# Interface edits in a nanobody against a bacterial HIT domain-containing protein

The starting design was a 122-residue nanobody that met its target, a bacterial HIT domain-containing protein, with all three CDR loops.

Target sequence: MNNCMICERIEWIKAGKNPYFVRELNTGYVVIGDHQRIKGYTLFLCKEHATELHFLEPGFRMEFLREMSLVAEAVYNTFRPDKLNYELLGAGTGRHMHWHIFPRRTGDTPAGGPVWSLGAELFEEKYLPGKEELEDLKTQLNRELDKLLMQ

Starting design: EVQLVESGGGVVQPGRSLRLSCAASGFIGFIGTMHWVRQAPGKGLEWIGNIGIVGRTNYNPSLKSLVTISRDDSTNTLYLQMNSLRAEDTAIYYCARERRHELDESVVTISWGKGTLVTVSS

The predicted pose of the binder on its target:
Amino acid sequence: MNNCMICERIEWIKAGKNPYFVRELNTGYVVIGDHQRIKGYTLFLCKEHATELHFLEPGFRMEFLREMSLVAEAVYNTFRPDKLNYELLGAGTGRHMHWHIFPRRTGDTPAGGPVWSLGAELFEEKYLPGKEELEDLKTQLNRELDKLLMQ
Amino acid sequence: EVQLVESGGGVVQPGRSLRLSCAASGFIGFIGTMHWVRQAPGKGLEWIGNIGIVGRTNYNPSLKSLVTISRDDSTNTLYLQMNSLRAEDTAIYYCARERRHELDESVVTISWGKGTLVTVSS
């Protein structure tokens, strides 16, 4: 679909133009989330343009879930949160499957609510990392991915 | 924060060409789809075209033969080349960055420049 935000982001990766790109795995792409209001926010973008897990070929589906959990472990080890939130959401131009992985810390939202309770605050420009910070996030996460992939 | 600053406007004679620039500041300010939009006196906004991060362009069909949009990622600069200018091309020209959010794809942020005035007059 030409109106697919996830396909567009993957196109950026393939062109070497996605500054958030961390790592290609067998079933998806690991990227740092654009806004780092919740520091360490990471996504795992499915290589297949599919809207539901049960539309994936079964072997690919199982590998996709296995790789998502490996990415989540890397995020946990890198950012040392109190809890991970795993979210598989989609609407509009973002129906193509992509996992959100949020490393949550006590007090990071009002009343401990979900990340989305922050509303428009999530998208404030001050939460876009600068070049040095973004490179540091990517380097840290990729180091953990290296360790886990070599096991 | 991302700042967008247009330049290159001014008074130009009909039939001439003009190139406008839009400089983006901030490390990741050139991420997203970049647009050119104009507003003639007393009229609404008219979309001219856009260019994506990988260089794909789309144009308003009524202007397609008269304009070219390009980007230089090494200088974070967006360009609008306009040819065969006419009095009706008199307008304030804006660049804008459209950014779709990774958290909820239905949320789109648009950042606007302050605009640059082009007056086509003999």

All structures and binding effects described here were computed, not measured. Numbering is sequential along each chain and follows no antibody scheme.

CDR1 and CDR2 laid aliphatic side chains around target Trp12 and Pro19, while binder Arg56 and Asp73 formed salt bridges with target Glu11 and Lys17. CDR3 spread across target Met5, Asp34, His35, Thr93, Trp116 and Phe123.

## 1. E102P + V107R

In silico, the affinity of the E102P + V107R variant declined relative to the start. In CDR3, Glu102 had hydrogen-bonded to target Asp34 and His35, and Val107 had rested against target Phe123. The variant could not be placed reliably, so its contacts offered no explanation.

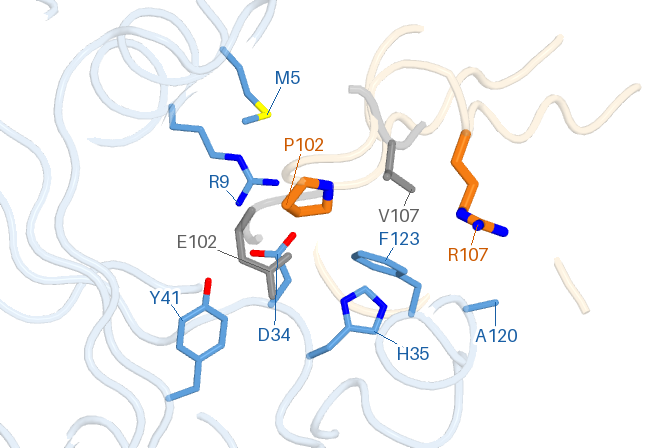
E102P + V107R near target Asp34, His35 and Phe123, with old side chains gray, new ones orange and target residues blue. These views use one predicted model apiece and draw its polar contacts as dashes; only those that persist from model to model count as bonds in the text.

## 2. D104F

The CDR3 edit D104F was predicted to strengthen binding and was kept. Asp104 had lacked a stable partner, whereas Phe104 lay against target Trp116. The gain probably came from covering the indole ring with another aromatic group.

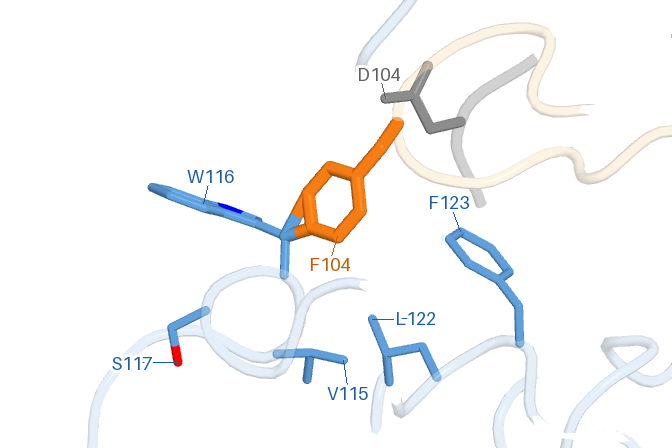
D104F beside target Trp116, Leu122 and Phe123.

## 3. R99Y + S106D

Modelled binding improved with R99Y + S106D, and both CDR3 edits were carried forward. Arg99 had formed a salt bridge with target Asp34 but sat near target Arg9. Tyr99 hydrogen-bonded to the same aspartate, plausibly avoiding repulsion between the arginines. Asp106 kept the serine's hydrogen bond to target Thr93 and added packing there. Either edit could have been responsible.

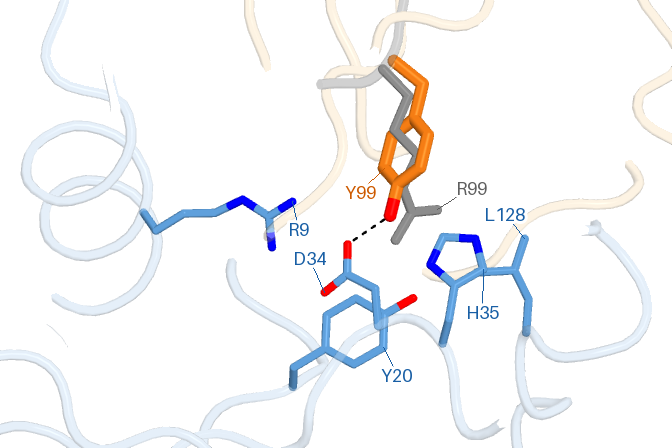
R99Y near target Arg9, Tyr20 and Asp34.

## 4. E102L + F104Y

With E102L + F104Y, binding was expected to increase over the best design so far, and both edits were retained. Leu102 traded the glutamate's hydrogen bonds for packing against target Met5, Arg9 and Leu43, removing a negative charge beside target Asp34. Tyr104 stayed against target Leu89 and Trp116 and gained a backbone-to-backbone hydrogen bond with target Ala91. Both changes may have helped.

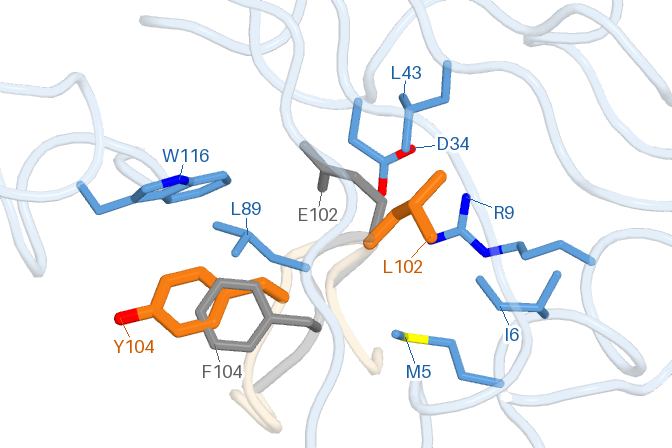
E102L + F104Y among target Met5, Arg9, Leu43, Leu89 and Trp116.

## 5. L102W + Y104T

Carrying L102W + Y104T, the binder was predicted to bind less well than the best design so far. Trp102 kept the leucine's partners and also reached target Asp34, Leu45 and His98, but Thr104 made no lasting contact. Losing the ring against target Trp116 may have outweighed any benefit of the tryptophan.

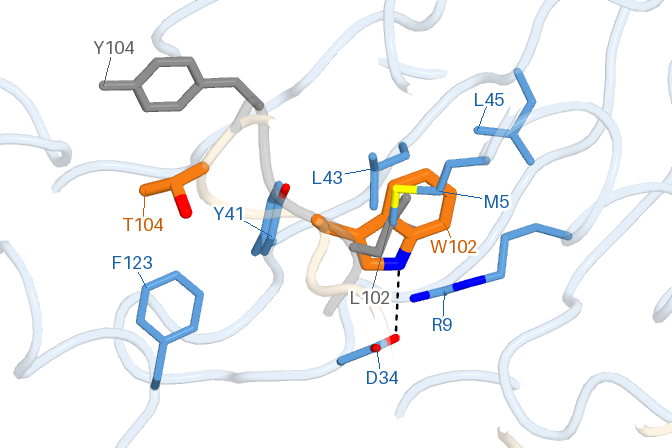
L102W + Y104T with target Met5, Asp34, Leu43 and Leu45.

## 6. Y99E + H101Y

The computed affinity of the Y99E + H101Y variant fell far below that of the best design so far. Glu99 lost the tyrosine's hydrogen bonds to target Arg9 and Asp34, perhaps repelled by the aspartate. Also in CDR3, His101 had touched target His35, and Tyr101 extended this to target Asp34, Phe123 and Leu128. Meanwhile, CDR1 contacts rearranged, with Ile31 leaving target Trp12.

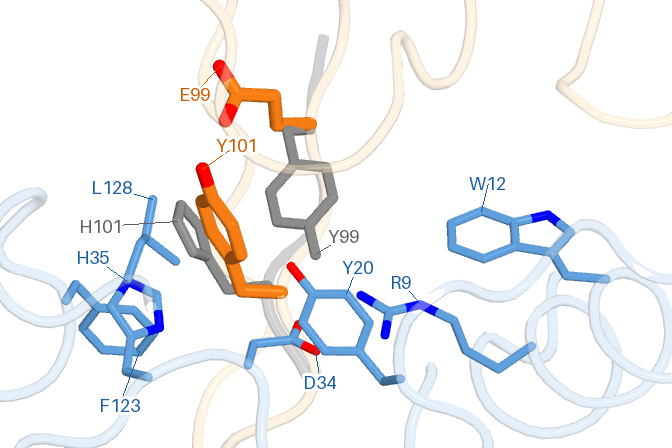
Y99E + H101Y near target Arg9, Asp34, His35 and Phe123.

## 7. I28Y + D106W

The paired edits I28Y + D106W greatly weakened predicted binding. In CDR1, Tyr28 kept contact with target Gly130 and Leu134 but exchanged target Pro19 for Lys131. Trp106 lost the aspartate's hydrogen bonds to target Thr93 and found no replacement. Either site may be ill suited to a bulky ring.

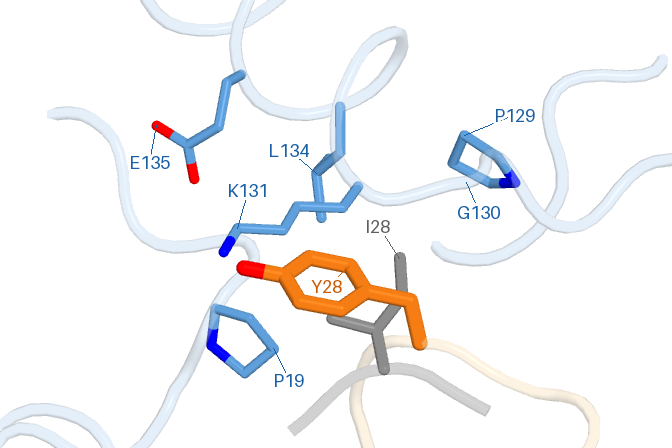
I28Y beside target Pro19, Gly130, Lys131 and Leu134.

## 8. L102E + D106S

Modelled binding was impaired by L102E + D106S, which restored two starting residues. Glu102 gave up the leucine's packing with target Met5 and Arg9 and again brought a negative charge near target Asp34, a likely penalty. Ser106 still hydrogen-bonded to target Thr93, but without the aspartate's packing or its bond to the target backbone.

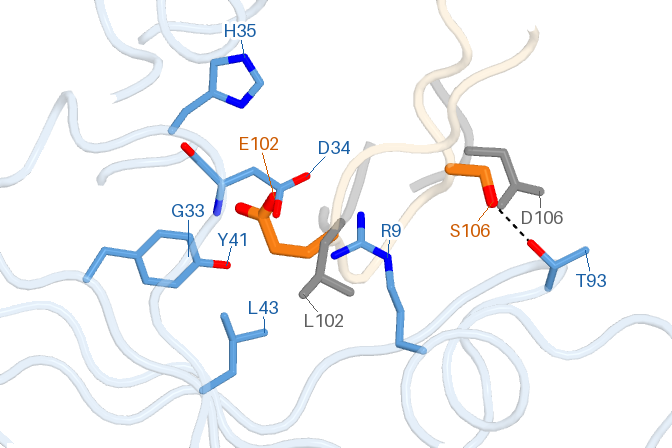
L102E + D106S with target Arg9, Asp34, Leu43 and Thr93.

## 9. I28V + H101E

With I28V + H101E, binding was expected to drop sharply from the best design so far. The shorter Val28 retained target Pro19 and Leu134, losing only target Gly130. Glu101 left target His35 for Phe123 and lay close to target Asp34. Repulsion between these acids seemed the likelier cause, although the edits were not separated.

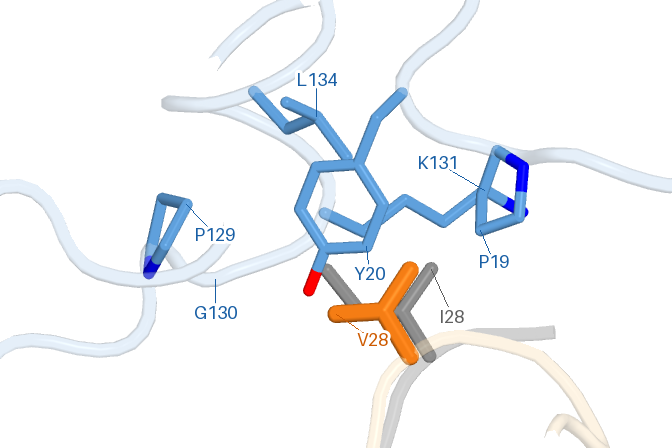
I28V near target Pro19, Gly130 and Leu134.

## 10. I53V + Y99M

Carrying I53V + Y99M, the binder improved in predicted binding and became the best design so far. In CDR2, Val53 touched target Trp12 and Lys17, as isoleucine had. Met99 exchanged hydrogen bonds with target Arg9 and Asp34 for packing against target Trp12, while binder His101 picked up a hydrogen bond to that aspartate. The flexible, nonpolar methionine may suit the indole surface, but its contribution was not isolated.

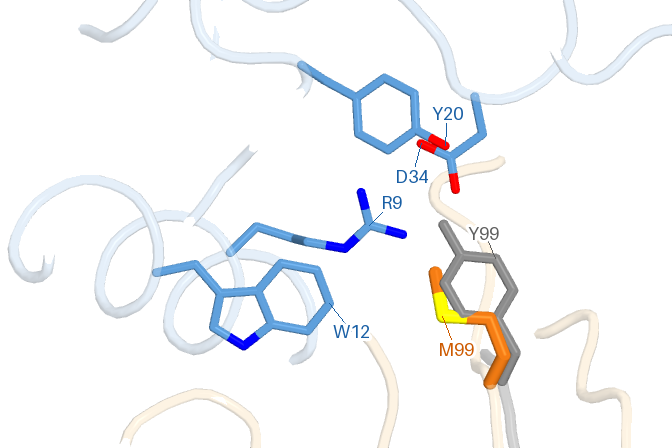
Y99M among target Arg9, Trp12, Tyr20 and Asp34.

## 11. I28S + V54N

In silico, the affinity of the I28S + V54N variant declined steeply. Ser28 replaced packing against target Pro19 with hydrogen bonds to the backbone of target Pro129 and Lys131. In CDR2, Asn54 lost the valine's contacts with target Glu11, Trp12 and Ala15, and the salt bridge from binder Arg56 disappeared. Polar side chains appeared to be poor substitutes at one or both sites.

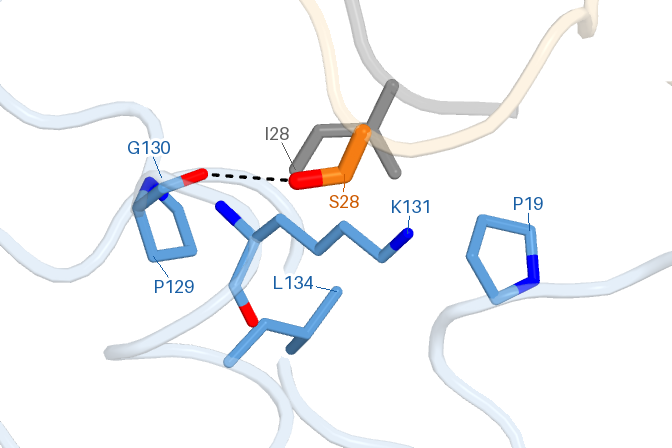
I28S beside target Pro19, Pro129 and Lys131.

## 12. V53I + L102P

The loop edits V53I + L102P were predicted to weaken binding severely. Ile53 stayed on target Trp12 but swapped target Lys17 for Glu8. Pro102 lost contact with target Arg9 and Leu43 and the backbone hydrogen bond to target Asp34, and the binder shifted position. Since earlier leading designs had carried Ile53, suspicion fell on proline, which restricts the backbone and lacks an amide hydrogen.

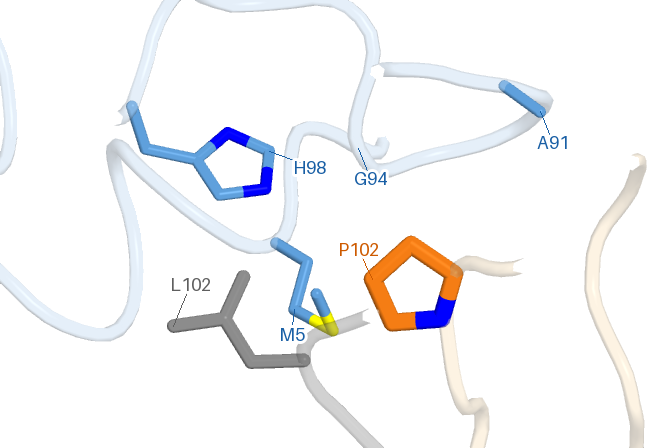
L102P near target Met5, Gly94 and His98, with the old binder laid onto the new pose.

## 13. L102I + D106P

Modelled binding was essentially unchanged by L102I + D106P, and the pair was not adopted. Ile102 preserved the packing against target Met5, Arg9 and Leu43 and added target Ile6, though the bond to target Asp34 was lost. Pro106 gave up the hydrogen bond to target Thr93 but leaned on that residue and target Met5. New hydrogen bonds from binder Arg100 to target Asn3 and Thr93 may have helped compensate.

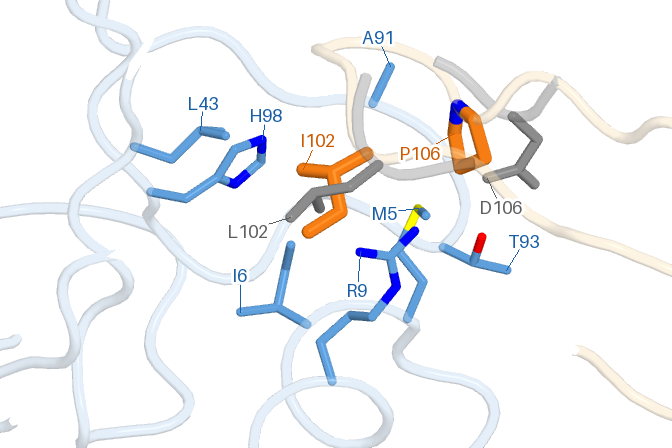
L102I + D106P with target Met5, Ile6, Leu43 and Thr93.

## 14. D106S + V107I

With D106S + V107I, binding was expected to stay about level with the best design so far, which remained in place. Ser106 packed less but kept a hydrogen bond to target Thr93, and Ile107 met target Phe123 as valine had. Both edits apparently preserved the main interactions.

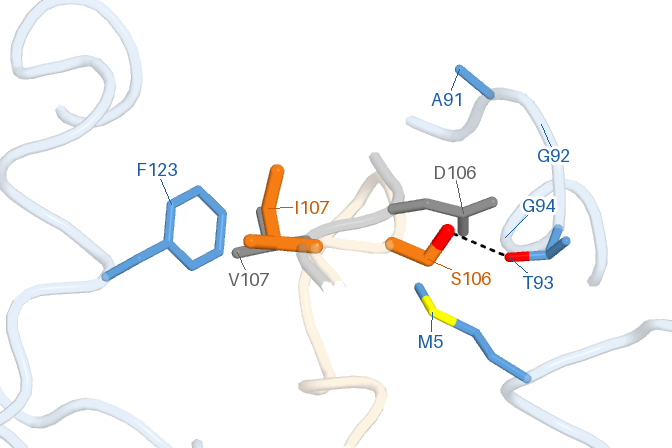
D106S + V107I near target Thr93 and Phe123.

## 15. V54A + L102Y

Carrying V54A + L102Y, the binder was predicted to bind far less well than the best design so far. Ala54 still touched target Glu11 but no longer reached target Trp12 or Ala15. Tyr102 kept the leucine's packing partners, added target Ile6 and hydrogen-bonded to target Arg9, while binder Val107 left target Phe123. Reduced CDR2 packing, a CDR3 disturbed by the larger ring, or both could explain the loss.

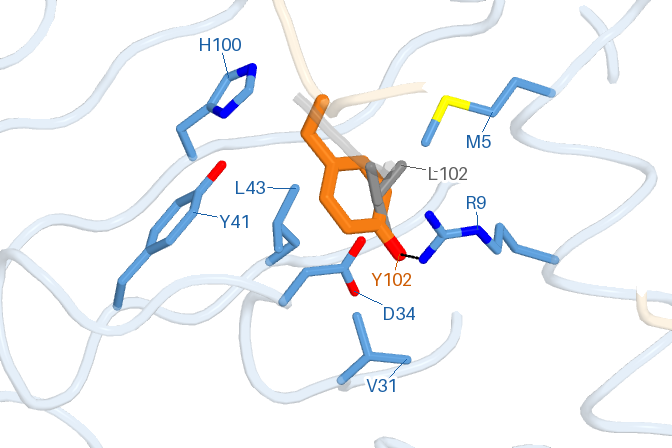
L102Y among target Met5, Arg9, Asp34 and Leu43.

## The best design and what the target favors

The best design overall came from trial 10. It differed from the start by I53V + R99M + E102L + D104Y + S106D and ranked far above it in predicted binding, with a confidently modelled interface.

Final design: EVQLVESGGGVVQPGRSLRLSCAASGFIGFIGTMHWVRQAPGKGLEWIGNIGVVGRTNYNPSLKSLVTISRDDSTNTLYLQMNSLRAEDTAIYYCAREMRHLLYEDVVTISWGKGTLVTVSS

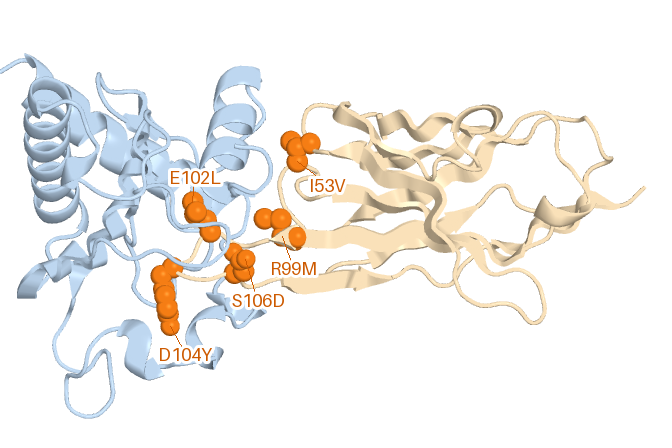
The final complex, with the target pale blue, the binder pale orange and side chains that differ from the start as orange spheres.

In CDR3, the predictions favored an aromatic ring at binder position 104 against target Trp116, the only preference supported by a lone edit. Paired edits pointed to leucine or isoleucine at 102 against target Met5, Arg9 and Leu43, methionine at 99 against target Trp12, and histidine at 101 beside target Asp34 and His35. Binder position 106 accepted compact residues (aspartate, serine or proline) next to target Thr93, and 107 accepted valine or isoleucine against target Phe123.

Elsewhere, the favored designs kept branched nonpolar residues at binder positions 28, 31, 53 and 54 around target Trp12 and Pro19, with salt bridges from binder Arg56 and Asp73.

The predictions argued against acids at binder positions 99, 101 and 102 near target Asp34, proline at 102, and smaller or polar replacements at 28 and 54. Large rings at 28, 101, 102 and 106 appeared only in lower-ranked variants, even where they added contacts.